Designing a nanobody against ribosome maturation factor RimP

Target, bacterial RimP: MNLRIQEIISDVEALAEPLLNFEGMRLIDVEYQRERKGWVLRLFIDKQGGVTLGDCAIISSQLGDLLDAKMAWEEPYHLEISSPGLDRPLTKPKHFIYFKGRPAIIKTNRLVEGKKYLKGVLAGFSEGVVTLLVDDQPVAIPYETIVKAHLDWGPP

Starting nanobody, numbered sequentially along its chain: DVQLVESGGGLVQPGGSLRLSCAASGRISSSSAVGWFRQAPGKAREFVVAIRGKRIISDAVSLEGRFTISRDNAKNTVYLQINSLRPEDTAVYYCASTTESPTGNLPLPENYDYWGQGTLVTVSS

Co-folded model of the target and the binder:
Amino acid sequence: MNLRIQEIISDVEALAEPLLNFEGMRLIDVEYQRERKGWVLRLFIDKQGGVTLGDCAIISSQLGDLLDAKMAWEEPYHLEISSPGLDRPLTKPKHFIYFKGRPAIIKTNRLVEGKKYLKGVLAGFSEGVVTLLVDDQPVAIPYETIVKAHLDWGPP
Amino acid sequence: DVQLVESGGGLVQPGGSLRLSCAASGRISSSSAVGWFRQAPGKAREFVVAIRGKRIISDAVSLEGRFTISRDNAKNTVYLQINSLRPEDTAVYYCASTTESPTGNLPLPENYDYWGQGTLVTVSS
Repeated sequence: MNLRIQEIISDVEALAEPLLNFEGMRLIDVEYQRERKGWVLRLFIDKQGGVTLGDCAIISSQLGDLLDAKMAWEEPYHLEISSPGLDRPLTKPKHFIYFKGRPAIIKTNRLVEGKKYLKGVLAGFSEGVVTLLVDDQPVAIPYETIVKAHLDWGPP
Repeated sequence: DVQLVESGGGLVQPGGSLRLSCAASGRISSSSAVGWFRQAPGKAREFVVAIRGKRIISDAVSLEGRFTISRDNAKNTVYLQINSLRPEDTAVYYCASTTESPTGNLPLPENYDYWGQGTLVTVSS
């Protein structure tokens, strides 16, 4: 990972966390990476009771103004405010910890309990292993085998 | 005072590309936002994309990847590159800018102080 990217992420976290906390929200993660449309700065937020599109718009405007004032950007970038797990994969250990108790779908690159595609309830992450409750039975899934994981939103 | 003049519109086939230009007569500060809006016949004016300094503000997944804004400060010009054009992209495209230190929600047209006359983009088959 580029040290400059890490510096940008750290600076954004420091600016965003107080802003989000004041609005009754929590910062879950920050990404800064090159995508097809250009550089994307993406913040994942959460709010008790759920994050609305209006919440994202308010934070995007307020944080955008703060970033414009406090940071010296080298490249043009897109600012995106999102709630993780919607249409986006769970990719980091912190995501599996944060969403403990939520239904999820995990695809692996090796057989785990005879399957490569597992549905269940996230039960934690410890020592490189994601625990998924499949039919109320714990299944240990080594993190390094996970190809794709996302929340299972199910029907309304 | 800032005067904005759009150019680059025209008739184009589906799947084609256009680059729209927004030339400013006065200096646009790096703290000012410049945005592109569009208005199709019979529809409300719609936000496309904006830039303030280095920050790009874009709408919804439906526009992701097809619309790219850029700024050339030496030429005092902002560009909108439109790729993979579709018939539903047919509209008059407007360039708009804010004064220095804009406030409010940049996708909202009421937060822009200066507007160009518009340039027509027609996508046909």

All structures and effects on binding described here are computed rather than measured.

1. Do the nanobody swaps Arg52Tyr, Lys54Leu and Arg55Lys raise predicted binding? Result: They don't; they lower it, and the starting design remains the parent. In its CDR2 loop, Arg52 and Arg55 each form salt bridges with Asp65 and Asp68 on a target helix, while Lys54 lies against target Trp73, Glu75, Pro76 and Tyr77. The variant has no reliable placement on the target. Disturbing the salt bridges may contribute, but the swaps cannot be judged separately.

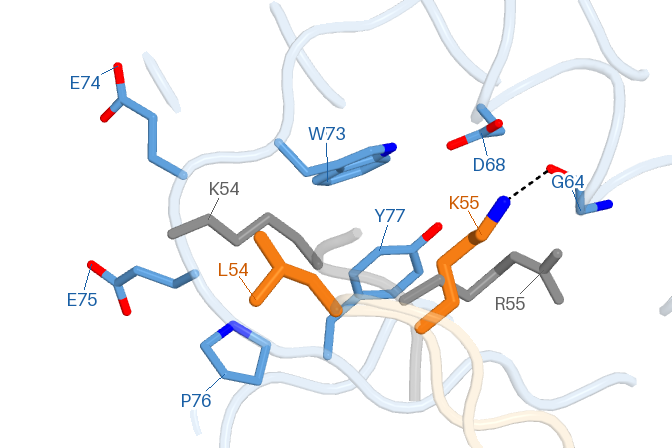
Arg55Lys and Lys54Leu near target Gly64, Asp68 and Trp73 to Tyr77, with old side chains in gray, new ones in orange and target residues in blue. Throughout, dashed lines are the polar contacts of just the one model drawn; only those that persist from model to model count as bonds in the text.

2. Is predicted binding gained or reduced with Lys54Tyr? Result: Gained, and this design becomes the parent. Tyr54 keeps the lysine's packing partners and its backbone hydrogen bond with target Tyr77. A hydrogen bond to the backbone of target Glu74 gives way to packing against that residue, and nanobody Ile51 now touches target Pro76. The broad aromatic ring probably covers this target loop better than a thin, flexible lysine.

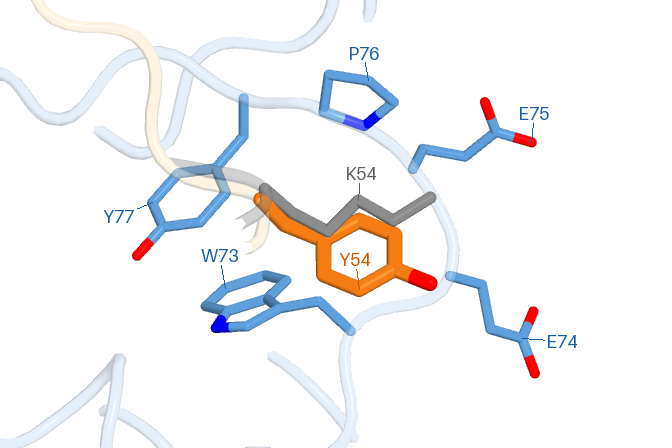
Lys54Tyr beside target Trp73 to Tyr77.

3. Is Tyr54Arg predicted to strengthen or weaken binding? Result: To weaken it greatly, so the parent keeps Tyr54. The ring that rests against target Trp73 to Tyr77 is gone, and no dependable complex emerges. Target Glu74 and Glu75 might seem to invite a positive charge, but charge alone appears insufficient, since lysine is tolerated here and arginine is not.

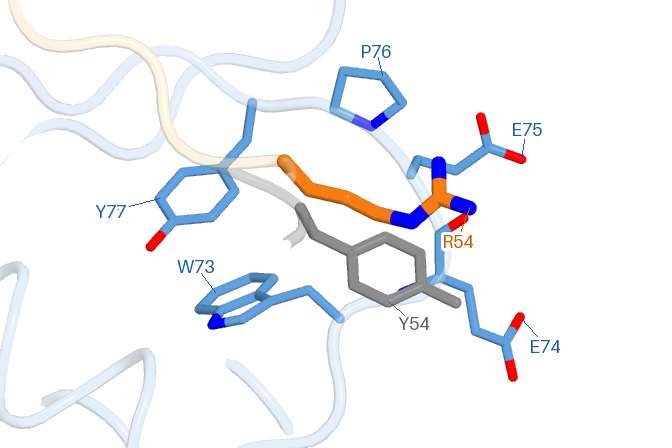
Tyr54Arg with target Trp73 to Tyr77.

4. Which way does predicted binding move with Arg52Lys, Tyr54Trp and Ile56Trp? Result: Sharply downward, and the parent stays. Its Ile56 fits against target Pro76, Tyr77 and His78 and, like Tyr54, pairs its backbone with that of target Tyr77. Two bulky tryptophans might crowd this pairing, though the variant's position is too uncertain to tell.

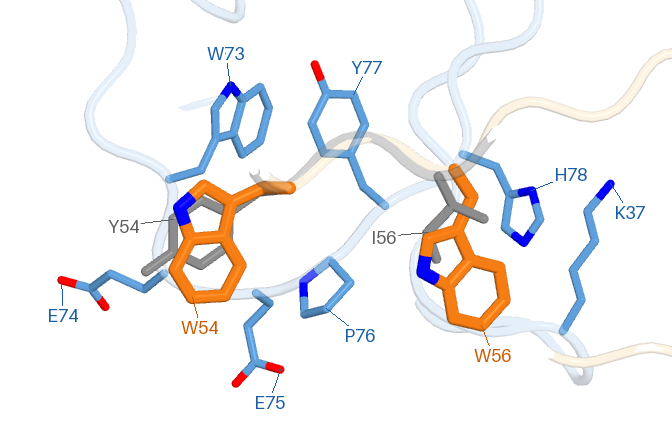
Tyr54Trp and Ile56Trp near target Lys37 and Trp73 to His78.

5. Would Tyr54Lys, Glu100Ser and Leu106Tyr be a gain or a loss for binding? Result: A large predicted loss, so none is kept. Returning to lysine undoes the earlier gain, while Glu100 and Leu106, in the parent's CDR3 loop, have no lasting target contacts to lose. The starting design docks with Lys54, so the contacts do not fully explain why this variant finds no clear fit.

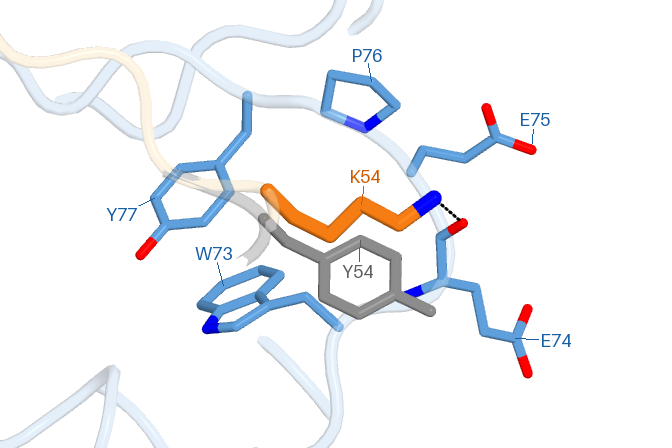
Tyr54Lys alongside target Trp73 to Tyr77.

6. What happens to binding if Arg52His, Tyr54Trp, Arg55Gly and Ile56Leu are introduced? Result: It is predicted to fall steeply, and the parent stands. Besides its salt bridges, the parent's Arg55 hydrogen-bonds to the backbone of target Gly64 and lies against target Gly64, Tyr77 and Leu79. Glycine has no side chain for this work, and a mostly neutral histidine is a weak partner for aspartates. Either could help explain the lack of a credible complex.

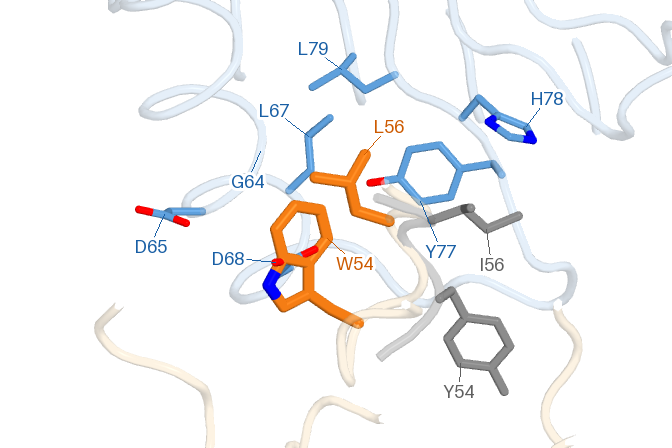
Tyr54Trp and Ile56Leu overlaid on the parent's pose, with target Asp65, Asp68 and Tyr77 to Leu79.

7. Do Arg52His, Tyr54Phe and Ile56Lys raise predicted binding? Result: They don't; they lower it greatly and are dropped. Nanobody position 52 loses its dependable charge, 54 loses its hydroxyl, and 56 becomes charged where isoleucine meets target Pro76 to His78. With no trustworthy bound structure, the cost of each remains unknown.

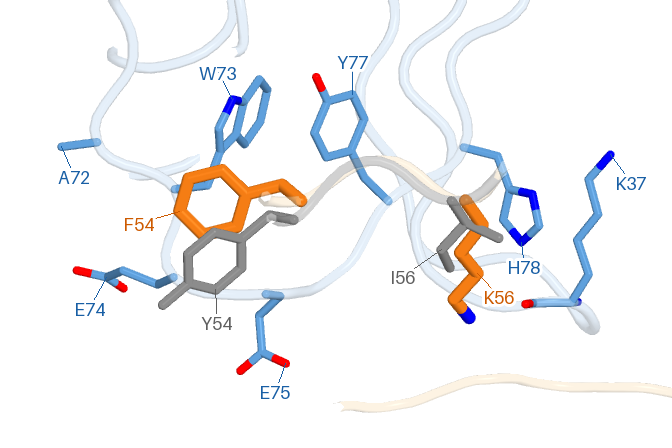
Tyr54Phe and Ile56Lys overlaid on the parent's pose, near target Ala72 to Glu75, Tyr77 and His78.

8. Is predicted binding gained or reduced with Tyr54Asn? Result: Much reduced, so Tyr54 stays. The variant settles into no convincing position. Asparagine is small and polar, and probably cannot replace the ring's broad contact with target Trp73 to Tyr77.

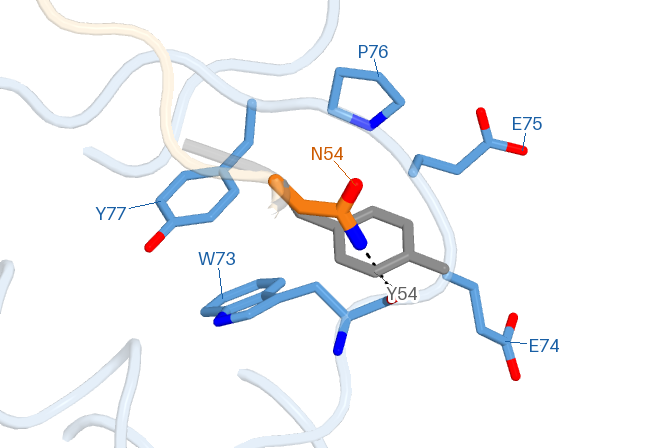
Tyr54Asn next to target Trp73 to Tyr77.

9. Is Tyr54Ile predicted to strengthen or weaken binding? Result: To weaken it severely, leaving the parent unchanged. No reliable contacts replace those of the tyrosine. Hydrophobicity alone seems inadequate for this target loop, which may suit a long, flat side chain better than a short, branched one.

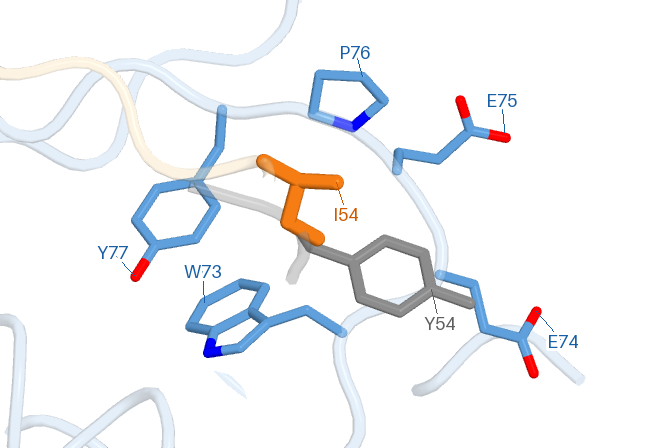
Tyr54Ile with target Trp73 to Tyr77.

10. Which way does predicted binding move with Ile51Phe, Tyr54Trp, Arg55Pro and Ile56Val? Result: Far downward, and the parent is retained. Proline removes Arg55's salt bridges and constrains the chain between the two nanobody residues that pair with target Tyr77. That is a plausible cause, but the other swaps also alter residues touching target Pro76, and the new arrangement is unresolved.

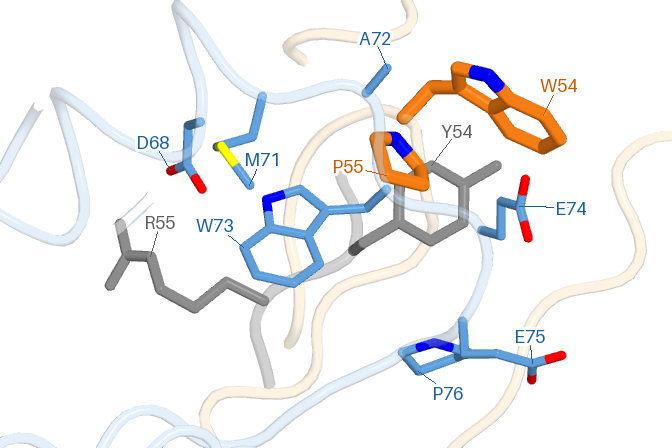
Tyr54Trp and Arg55Pro overlaid on the parent's pose, near target Asp68 and Met71 to Pro76.

11. Would Arg52Tyr, Tyr54Val and Arg55Tyr be a gain or a loss for binding? Result: A heavy predicted loss, so the parent stays. Both arginines facing target Asp65 and Asp68 become neutral, and valine offers the target loop less surface than tyrosine. The variant cannot be placed with confidence, perhaps because both patches suffer at once.

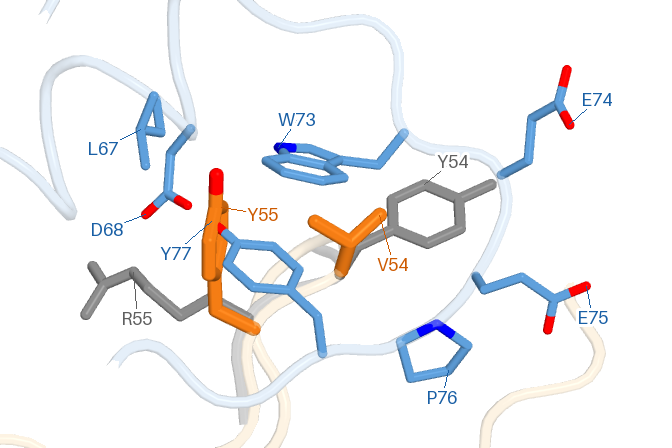
Arg55Tyr and Tyr54Val overlaid on the parent's pose, with target Leu67, Asp68 and Trp73 to Tyr77.

12. What happens to binding with Ile51Met, Tyr54Phe and Arg55Trp? Result: It is predicted to drop sharply, and the swaps are discarded. The first two are fairly conservative, whereas tryptophan cannot reproduce Arg55's salt bridges to target Asp65 and Asp68. The lost charge is a reasonable suspect, though it is not tested alone and no clear complex emerges.

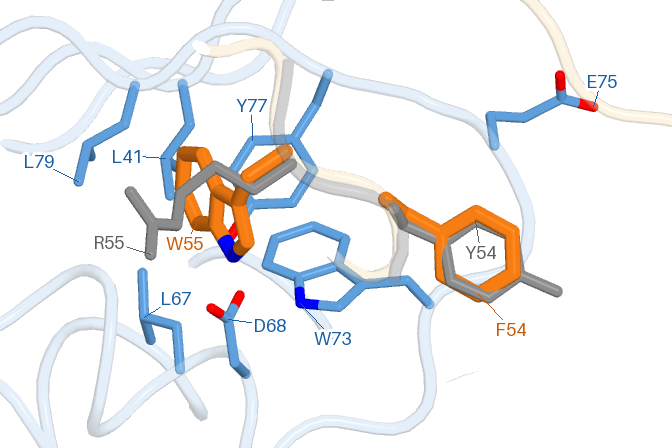
Arg55Trp and Tyr54Phe overlaid on the parent's pose, near target Asp68, Trp73, Tyr77 and Leu79.

13. Do Ser32Val, Arg52Lys and Asn105Asp raise predicted binding? Result: They do, and all three enter the parent. Lys52 preserves the salt bridges to target Asp65 and Asp68 and adds packing against Asp68, suggesting that either positive side chain can serve here. Nanobody positions 32 (CDR1) and 105 (CDR3) make no persistent target contact before or after, yet may share in the gain.

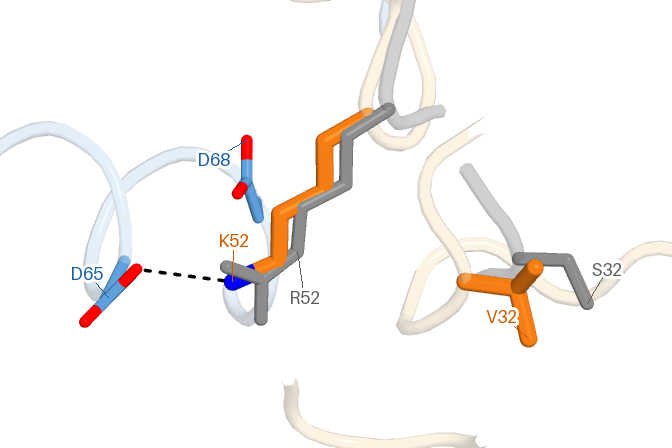
Arg52Lys and Ser32Val, with target Asp65 and Asp68.

14. Is predicted binding gained or reduced with Leu106Tyr, Pro107Arg and Pro109Ala? Result: Gained, making this the parent. Where leucine has no stable contact, Tyr106 hydrogen-bonds to target Asp65. The backbone of nanobody Gly104 also bonds to target Ser61, while nanobody Ile51 leaves target Pro76. Arg107 and Ala109 do not steadily engage the target, but removing two prolines may help CDR3 reach the helix. Leu106Tyr also appears in design 5, so it does not guarantee a gain.

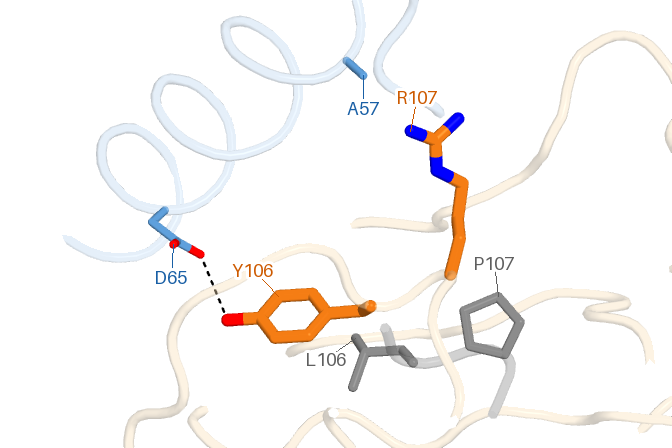
Leu106Tyr and Pro107Arg, with target Ala57 and Asp65.

15. Are Ser29Pro, Gly53Ser, Thr99Arg and Gly104Val predicted to strengthen or weaken binding? Result: To strengthen it, and all four are carried forward. Ser53 adds a contact with target Asp68. Val104 loses the glycine's hydrogen bond and only grazes target Ser61, but neighbouring Thr103 now rests against target Ser61 and Asp65 and hydrogen-bonds to the latter. Nanobody positions 29 and 99 still lack consistent target contact. Fuller coverage of the helix may outweigh the lost bond.

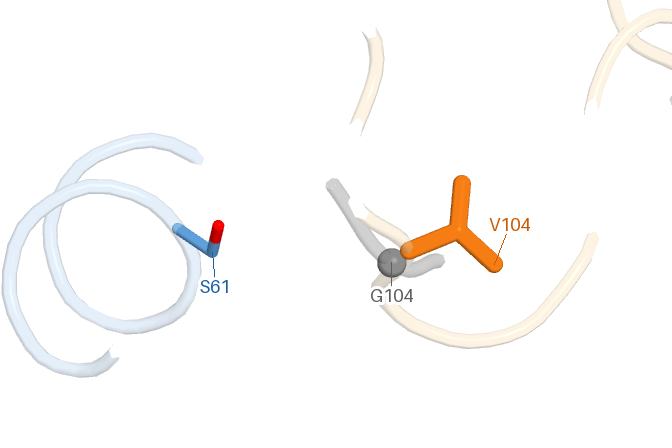
Gly104Val beside target Ser61.

16. Which way does predicted binding move with Tyr54Phe, Arg55Lys and Thr103Ser? Result: Steeply downward, and the parent stands. Each swap looks mild, but together they remove a hydroxyl from the residue covering the target loop, arginine's multi-point hydrogen bonding, and a methyl from the residue against target Ser61, Gln62 and Asp65. No reliable complex is available to show which matters most.

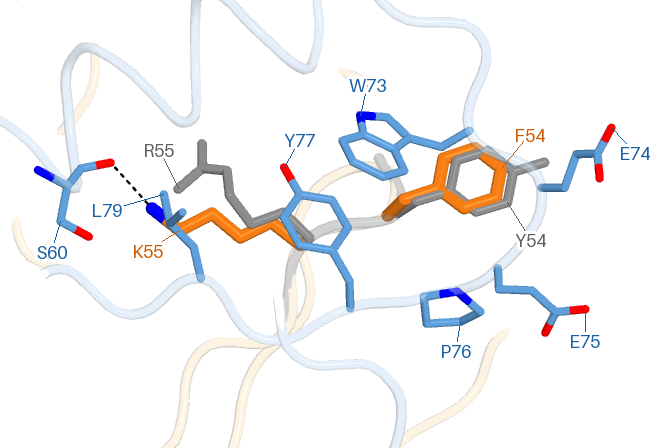
Tyr54Phe and Arg55Lys near target Ser60, Trp73 to Tyr77 and Leu79.

The best overall is design 15, which combines the swaps of designs 2, 13, 14 and 15. It is predicted to bind far better than the start, with moderate confidence in its interface.

Final sequence: DVQLVESGGGLVQPGGSLRLSCAASGRIPSSVAVGWFRQAPGKAREFVVAIKSYRIISDAVSLEGRFTISRDNAKNTVYLQINSLRPEDTAVYYCASTRESPTVDYRLAENYDYWGQGTLVTVSS

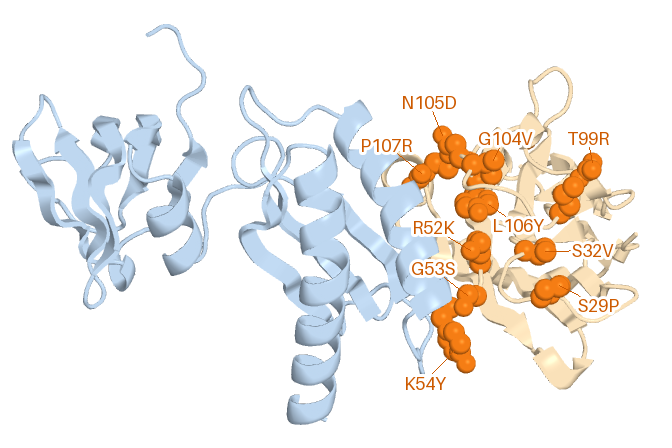
The final complex, with the target in pale blue, the nanobody in pale orange and side chains that differ from the start as orange spheres.

Against RimP, the predictions favor a binder that pairs positive charge with the acidic helix and packs against the adjoining loop and strand. In CDR2, this means lysine or arginine at 52 and arginine at 55 for target Asp65 and Asp68, with tyrosine at 54 and isoleucine at 56 covering target Trp73 to His78 and pairing with the backbone of Tyr77. Hydroxyl-bearing Ser53, Thr103 and Tyr106 extend the nanobody's contact with the helix, though none is tested alone. The predictions disfavor arginine, asparagine or isoleucine at 54, and every tested combination that removes the charge at 52 or replaces Arg55 or Ile56, even conservatively.